A methionine on a helix of the target lay at the heart of this site, with hydrophobic neighbours beside it and charged residues around the rim. The target was a GAF domain-containing protein from Massilicoli timonensis, possibly a single domain of it, and the binder was a 94-residue minibinder. All structures and binding changes came from prediction, and none was measured experimentally.

Target sequence: MIHQSDKDTRLCRQLQALCEEIDDVVSLFANTSAFLNEVLEDINWVGFYIVKNGALQLSAFQGKPACVKIAKGKGVCGSAYAKRKVQRIANVHAFKGHIACDSASNSEIVLPIIIHDEVFAVLDIDSPKYDRFQAEDENFLRACVMIIETILTNILKNDL

Starting binder: GKEKEKKAEKAFEELVKKIKEKLKEIAKEEKGEKGEDNSLVEILLEQLIEILEQLAKKGIIVTFDEFKSLKSVKDIMDVIEKLKQIARNKLLEN

Here is the predicted structure of the unmutated complex.
């Protein structure tokens, strides 16, 4: 699947407009998950895990029931957390340490959400297709994460 | 005073103009032969301008040299992340 440049701009603008006035983390993640689920083709899960006590805790998502807690370094999500880097996996079954929460998923991309130089959460997207996520998809999703990080920074300013 | 603020505003506008031109060059090189705008470059430019404004308010001067070597959308995103870390690091504010 190839994203076109004009489509990516419109989608980023729509995400920003949808989310810029949101003042709650769970609401932000819920509407972002719903938005991405609607606009991305050939995915079967999209959602967030929030870092709690050094592990990933399931937050808002779209898709089938999923793992509730994921240890740091475990699976694709735990690797994105531990390495602080995007994990774009063409075949989840070949990924060492894969956690099979949904047997219909064949490829996955996980992006860390970093606030104040710490991983705050991860955005996780699964597809029933192999190699669904290409470099262009990663670029688009990194831009979405930058938008979400800006909004999160504003939300978290009011927390001591 | 007023003249100092006017000169700083003009220097910032010139920096933004140079950055915009550089990012448009990158957008052209990443587009196919159809020449459509790279949508991510426009979004990234807005993110970059926002962080540059924050750095300027903290007295941190960024020059165009930081952007001369950028060759891809990935490079633009990487420099934005670097600048965001500098803006939030108290050691760099002092």
């Amino acid at each position: 699947m190839i994203h076109q440049s004009d489509k990516d701009t419109r989608l980023c603008r729509q995400l920003q407009a949808l989310c810029e006035e949101i003042d709650d983390v769970v609401s932000l993640f819920a509407n972002t998950s719903a938005f991405l689920n609607e606009v991305l083709e050939d995915i079967n899960w999209v959602g967030f895990y929030i870092v709690k006590n050094g592990a990933l805790q399931l937050s808002a998502f779209q898709g089938k029931p999923a793992c509730v807690k994921i240890a740091k370094g475990k699976g694709v999500c735990g690797s994105a957390y531990a390495k602080r880097k995007v994990q774009r996996i063409a075949n989840v079954h070949a990924f060492k340490g894969h956690i099979a929460c949904d047997s219909a998923s064949n490829s996955e991309i996980v992006l860390p959400i970093i606030i104040h130089d710490e991983v705050f959460a991860v955005l996780d997207i699964d597809s029933p297709k192999y190699d669904r996520f290409q470099a262009e998809d990663e670029n688009f999703l990194r831009a979405c994460v930058m938008i979400i990080e800006t909004i999160l920074t504003n939300i978290l300013k009011n927390d001591l | 005073g007023k003249e100092k603020e006017k000169k700083a505003e003009k220097a910032f506008e010139e920096l933004v103009k140079k950055i915009k031109e550089k990012l448009k060059e990158i957008a052209k090189e990443e587009k196919g032969e159809k020449g459509e705008d790279n949508s991510l470059v426009e979004i990234l430019l807005e993110q970059l301008i926002e962080i540059l404004e924050q750095l300027a308010k903290k007295g941190i001067i960024v020059t165009f040299d930081e952007f001369k070597s950028l060759k891809s959308v990935k490079d633009i995103m990487d420099v934005i992340e670097k600048l965001k870390q500098i803006a939030r690091n108290k050691l760099l504010e002092n």

The methionine, target M146, was contacted by binder L44 and Q47 from helix 2 and by M77 and I80 from helix 3. Binder E42 and E46 formed salt bridges with target R13, as did D78 and E81 with target R142. Each trial mutated the reference, meaning the best binder up to that point.

Trial 1 introduced K74E in helix 3, where the lysine only grazed target R142. The variant ranked higher and became the reference. The glutamate lay against target N139 and hydrogen-bonded to it. Removing a positive charge near the arginine may also have helped.

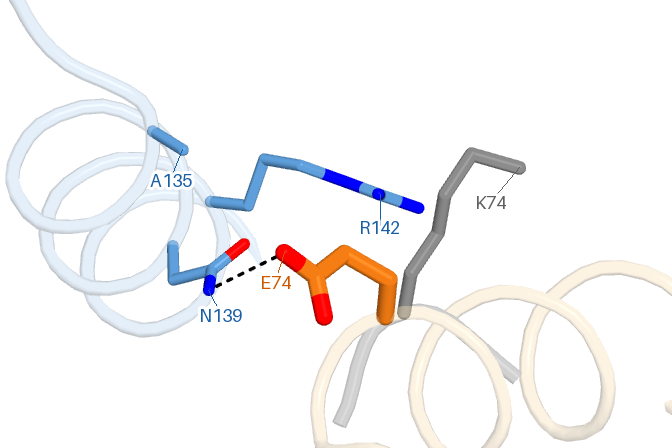
K74E near target A135, N139 and R142, with the old side chain in gray, the new one in orange and target residues in blue. These views use one predicted model apiece and draw its polar contacts as dashes; only those that persist from model to model count as bonds in the text.

Trial 2 combined E50I/M77L. E50, in helix 2, had brushed target T150, while M77 rested against target N139, R142 and M146. The pair was predicted to strengthen binding greatly and was carried forward. L77 kept the same partners, and I50 lay lightly against target T150 and L160. Elsewhere, binder L44 reached target A143, Q54 hydrogen-bonded to the backbone of target L160, and K58 paired with target D159. The helices may have settled more closely onto the target, but neither mutation could be credited alone.

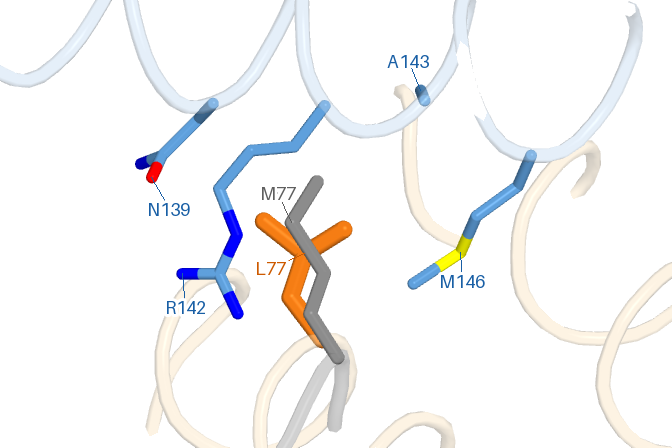
M77L with target N139, R142, A143 and M146.

In trial 3, K84R replaced a helix 3 lysine that formed a salt bridge with target E149 and leaned on target L160. It came out far behind in the prediction. Arginine kept the bridge but lost L160, and the bonds from binder Q54, K58 and R88 to the target disappeared. The broader guanidinium group probably disturbed this end of the interface.

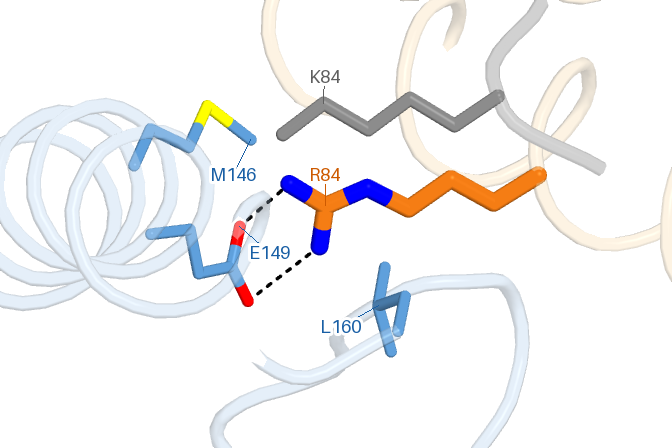
K84R with target M146, E149 and L160.

Trial 4 tested R88A, further along helix 3. The arginine had contacted target I114 and D117, with a hydrogen bond to the I114 backbone. The variant was superior by the score and was adopted. Alanine sat against target H116 and D117, suggesting that a small side chain fitted this loop well enough to outweigh the lost bond.

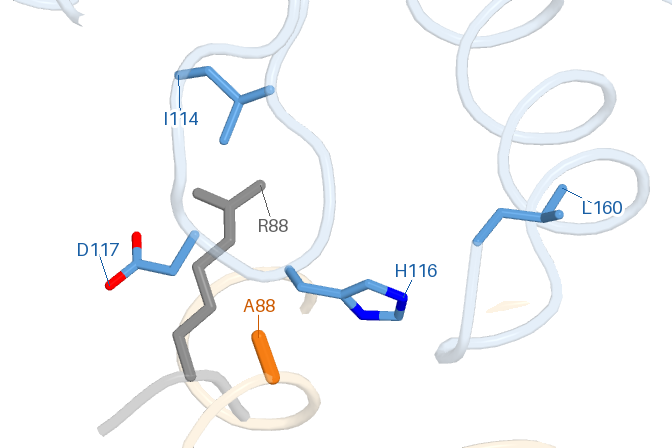
R88A with target I114, H116, D117 and L160.

Trial 5 placed E36R/S39T in the loop before helix 2. E36 had no persistent partner, and the S39 backbone hydrogen-bonded to target T9. The ranking was essentially unchanged, so the reference stayed. R36 formed a salt bridge with target D6, while T39 kept the backbone bond and added hydrogen bonds to target S5, D6 and T9. However, binder K31 lost its bridge to D6, and binder N38 lost both D6 and T9. The loop seemed to have traded contacts without net gain.

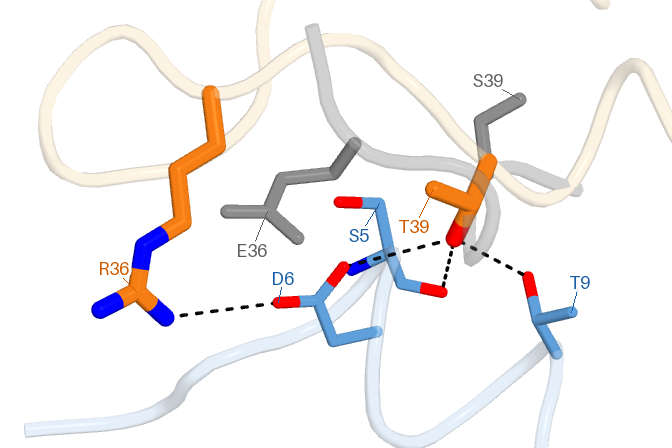
E36R/S39T with target S5, D6 and T9.

Trial 6 applied K84R to the reference now carrying A88, in which the lysine bridged to target E149. It ranked far lower. Arginine retained the bridge, touched target M146 and hydrogen-bonded to target T150, while binder L40 lost target N139. Its extra contacts did not explain the result, but both backgrounds suggested that lysine's slimmer shape mattered as well as its charge.

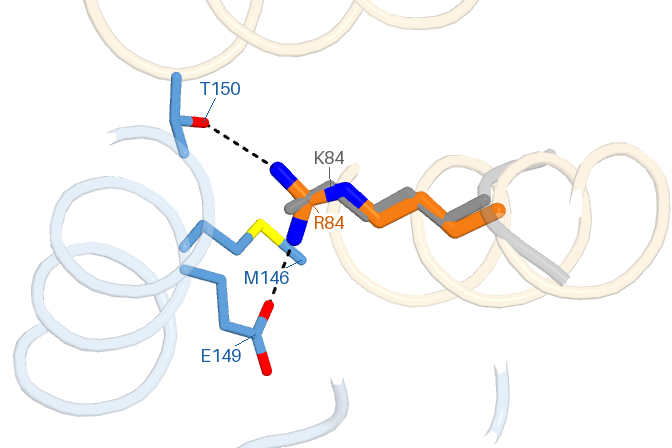
K84R with target M146, E149 and T150.

Q47R, in trial 7, altered a helix 2 glutamine that lay across target M146 and I147 and hydrogen-bonded to target T150. It was predicted to weaken binding severely. The binder could no longer be placed reliably, so new contacts could not be read. A longer, charged side chain was probably hard to accommodate at this largely hydrophobic centre.

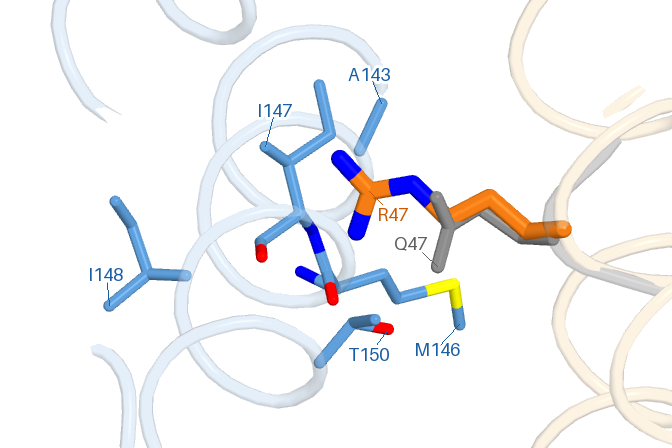
Q47R laid onto the earlier design's pose, with target A143, M146, I147, I148 and T150.

Trial 8 reversed a helix 2 charge with K58E, at a lysine that had no lasting target contact in this reference. The prediction scarcely moved, and the mutation was not kept. Glutamate found no partner either, suggesting that the intermittent bridge from K58 to target D159 contributed little.

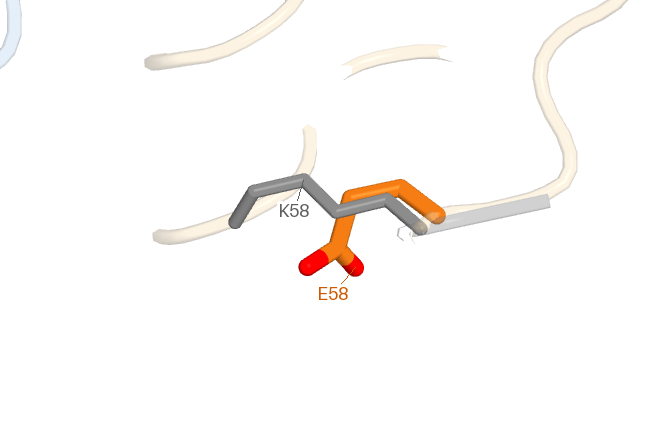
K58E, with no target residue close enough to be drawn.

Trial 9 joined E46G/E81K, at glutamates that paired with target R13 and R142, respectively. The variant was far inferior by the score, and its position on the target was uncertain. Glycine removed an acid and may have loosened helix 2, while lysine would have faced a like charge. Either or both could have been responsible.

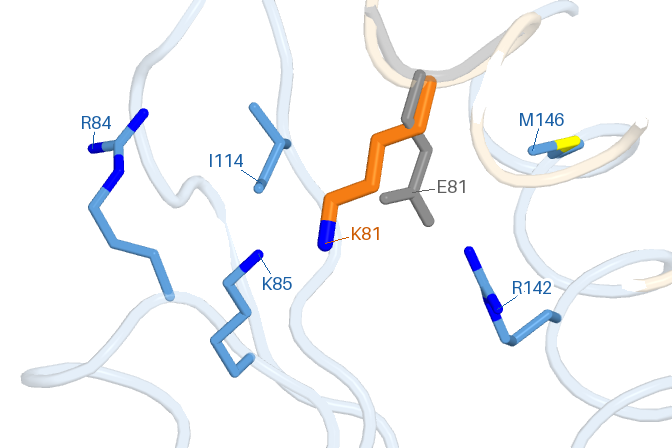
E81K laid onto the earlier design's pose, with the target's R84, K85, I114, R142 and M146.

Trial 10 made N38V in the loop, where the asparagine touched target D6 and its backbone hydrogen-bonded to target T9. The design ranked much lower. Valine preserved the backbone bond but lost D6. Its branched, nonpolar side chain may have suited neither the acidic neighbour nor the loop's shape.

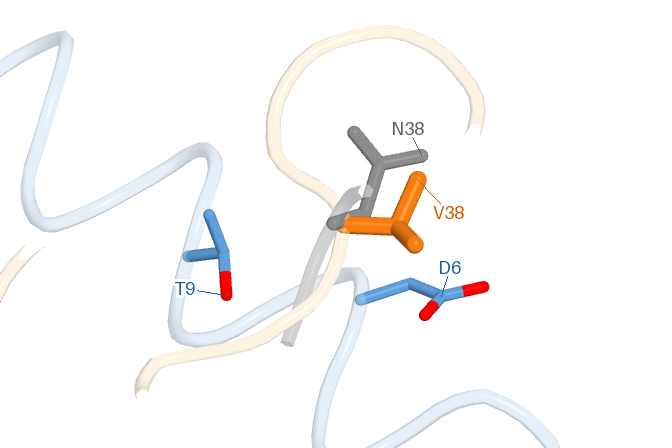
N38V with target D6 and T9.

Trial 11 introduced L77I/D78Y in helix 3. The leucine contacted target N139, R142 and M146, and the aspartate bridged to R142. This pair fell far behind in the prediction. I77 kept R142 and M146 but lost N139, and Y78 engaged nothing consistently. Poorer packing and the missing salt bridge were both plausible causes, and the trial did not separate them.

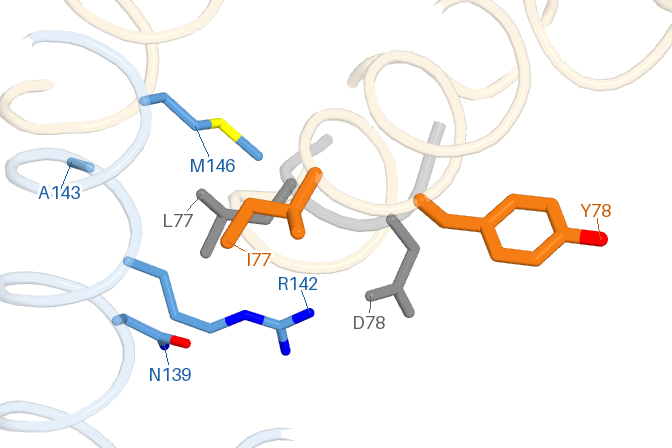
L77I/D78Y with target N139, R142, A143 and M146.

In trial 12, N38A shortened the asparagine that met target D6 and T9. Binding was predicted to weaken. Alanine held neither contact, and binder L44 lost target A143, so the loop may have influenced how helix 2 was seated.

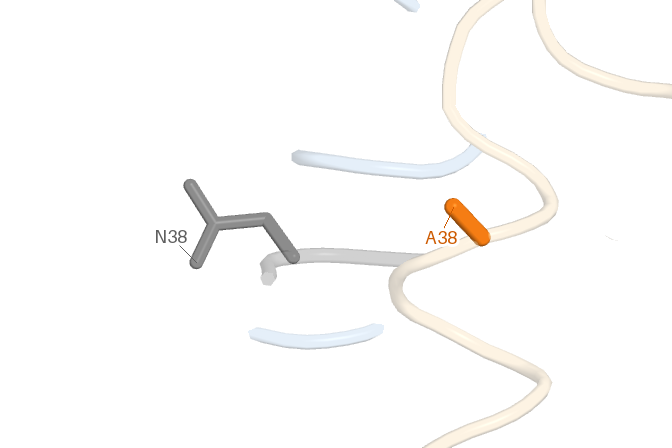
N38A, with the old binder laid onto the new pose and no target residue close enough to be drawn.

Trial 13 put an aromatic ring at the same position beside target D6 and T9, with N38Y. It ranked lower than the reference. Tyrosine only skimmed those residues. With small, branched and aromatic replacements all behind, asparagine's compact polar group or its backbone preferences probably suited this loop.

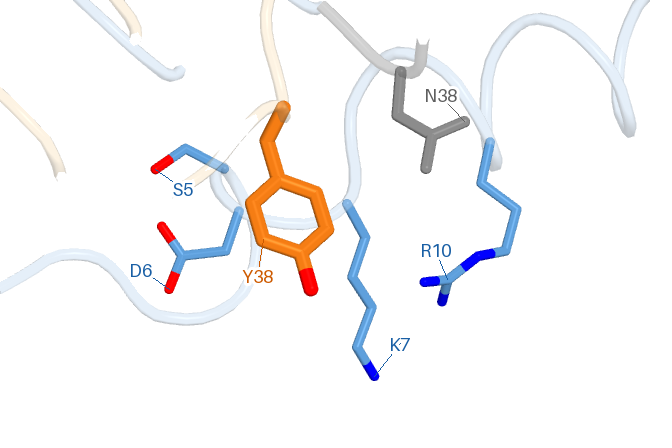
N38Y, with the old binder laid onto the new pose, near target S5, D6, K7 and R10.

Trial 14 tested Q85R in helix 3, where the glutamine made only glancing contact with target D117. It came out ahead in the prediction and became the reference. Arginine formed a salt bridge with D117, presumably supplying the reach and charge that glutamine lacked, although binder K31 lost its bridge to target D6.

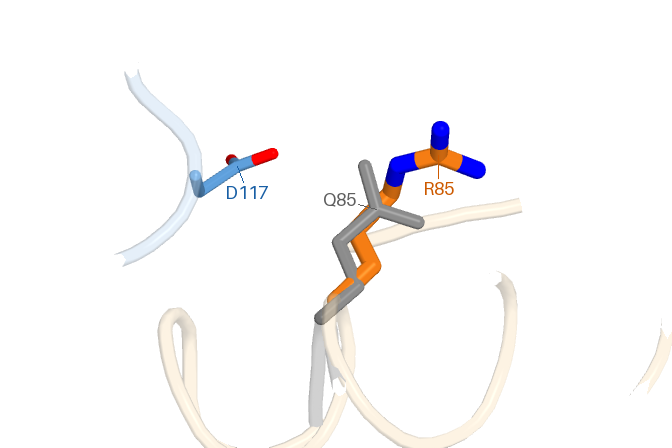
Q85R with target D117.

In trial 15, A88D changed the alanine resting against target H116 and D117. The variant was inferior by the score. Aspartate touched H116 and hydrogen-bonded to the D117 backbone, but binder Q54, K58 and K84 lost their contacts with target D159 or L160, and binder E36 approached the like-charged target D6. An acid beside D117 may have shifted the binder unfavourably.

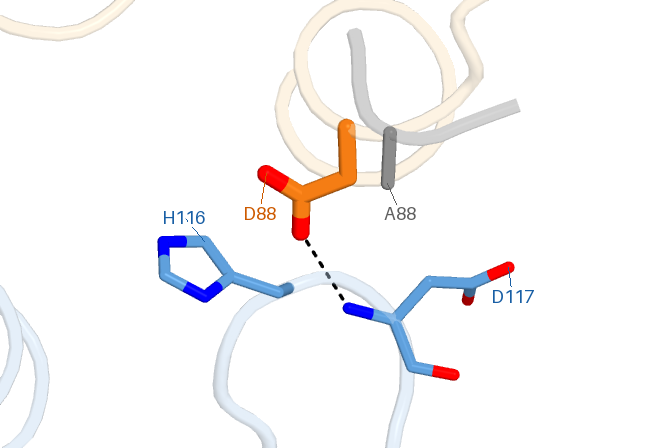
A88D with target H116 and D117.

The best design overall was that of trial 14, carrying E50I/K74E/M77L/Q85R/R88A. It ranked far higher than the starting binder, and its interface was predicted with confidence.

Final binder: GKEKEKKAEKAFEELVKKIKEKLKEIAKEEKGEKGEDNSLVEILLEQLIIILEQLAKKGIIVTFDEFKSLKSVEDILDVIEKLKRIAANKLLEN

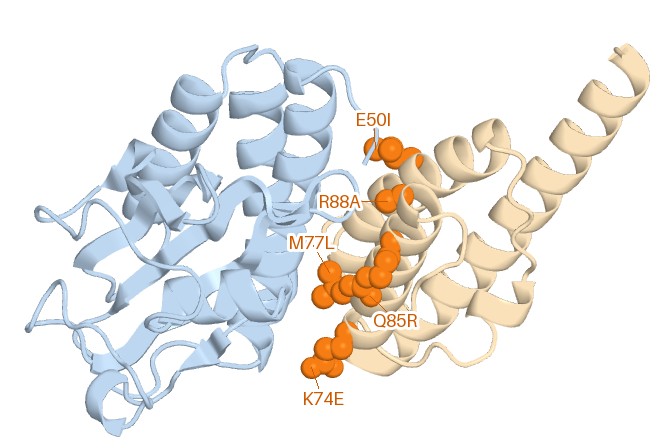
The final complex, with the target in pale blue, the binder in pale orange and side chains that differ from the start as orange spheres.

Overall, the predictions favored a hydrophobic centre, with binder L40, I43, L44, V73, L77 and I80 covering target C12, N139, A143, M146 and I147, and a neutral Q47 bonding to target T150. Of these, only positions 47 and 77 were varied. Around that centre, the favored design matched the target's charges: binder E42 and E46 faced R13, D78 and E81 faced R142, K84 faced E149, and R85 faced D117. The predictions also preferred glutamate at binder position 74, alanine at 88, asparagine at 38 and the I50/L77 pair. They disfavored arginine at 47 or 84, aspartate at 88, nonpolar or aromatic replacements at 38, and the paired mutations that removed acids facing the target's arginines.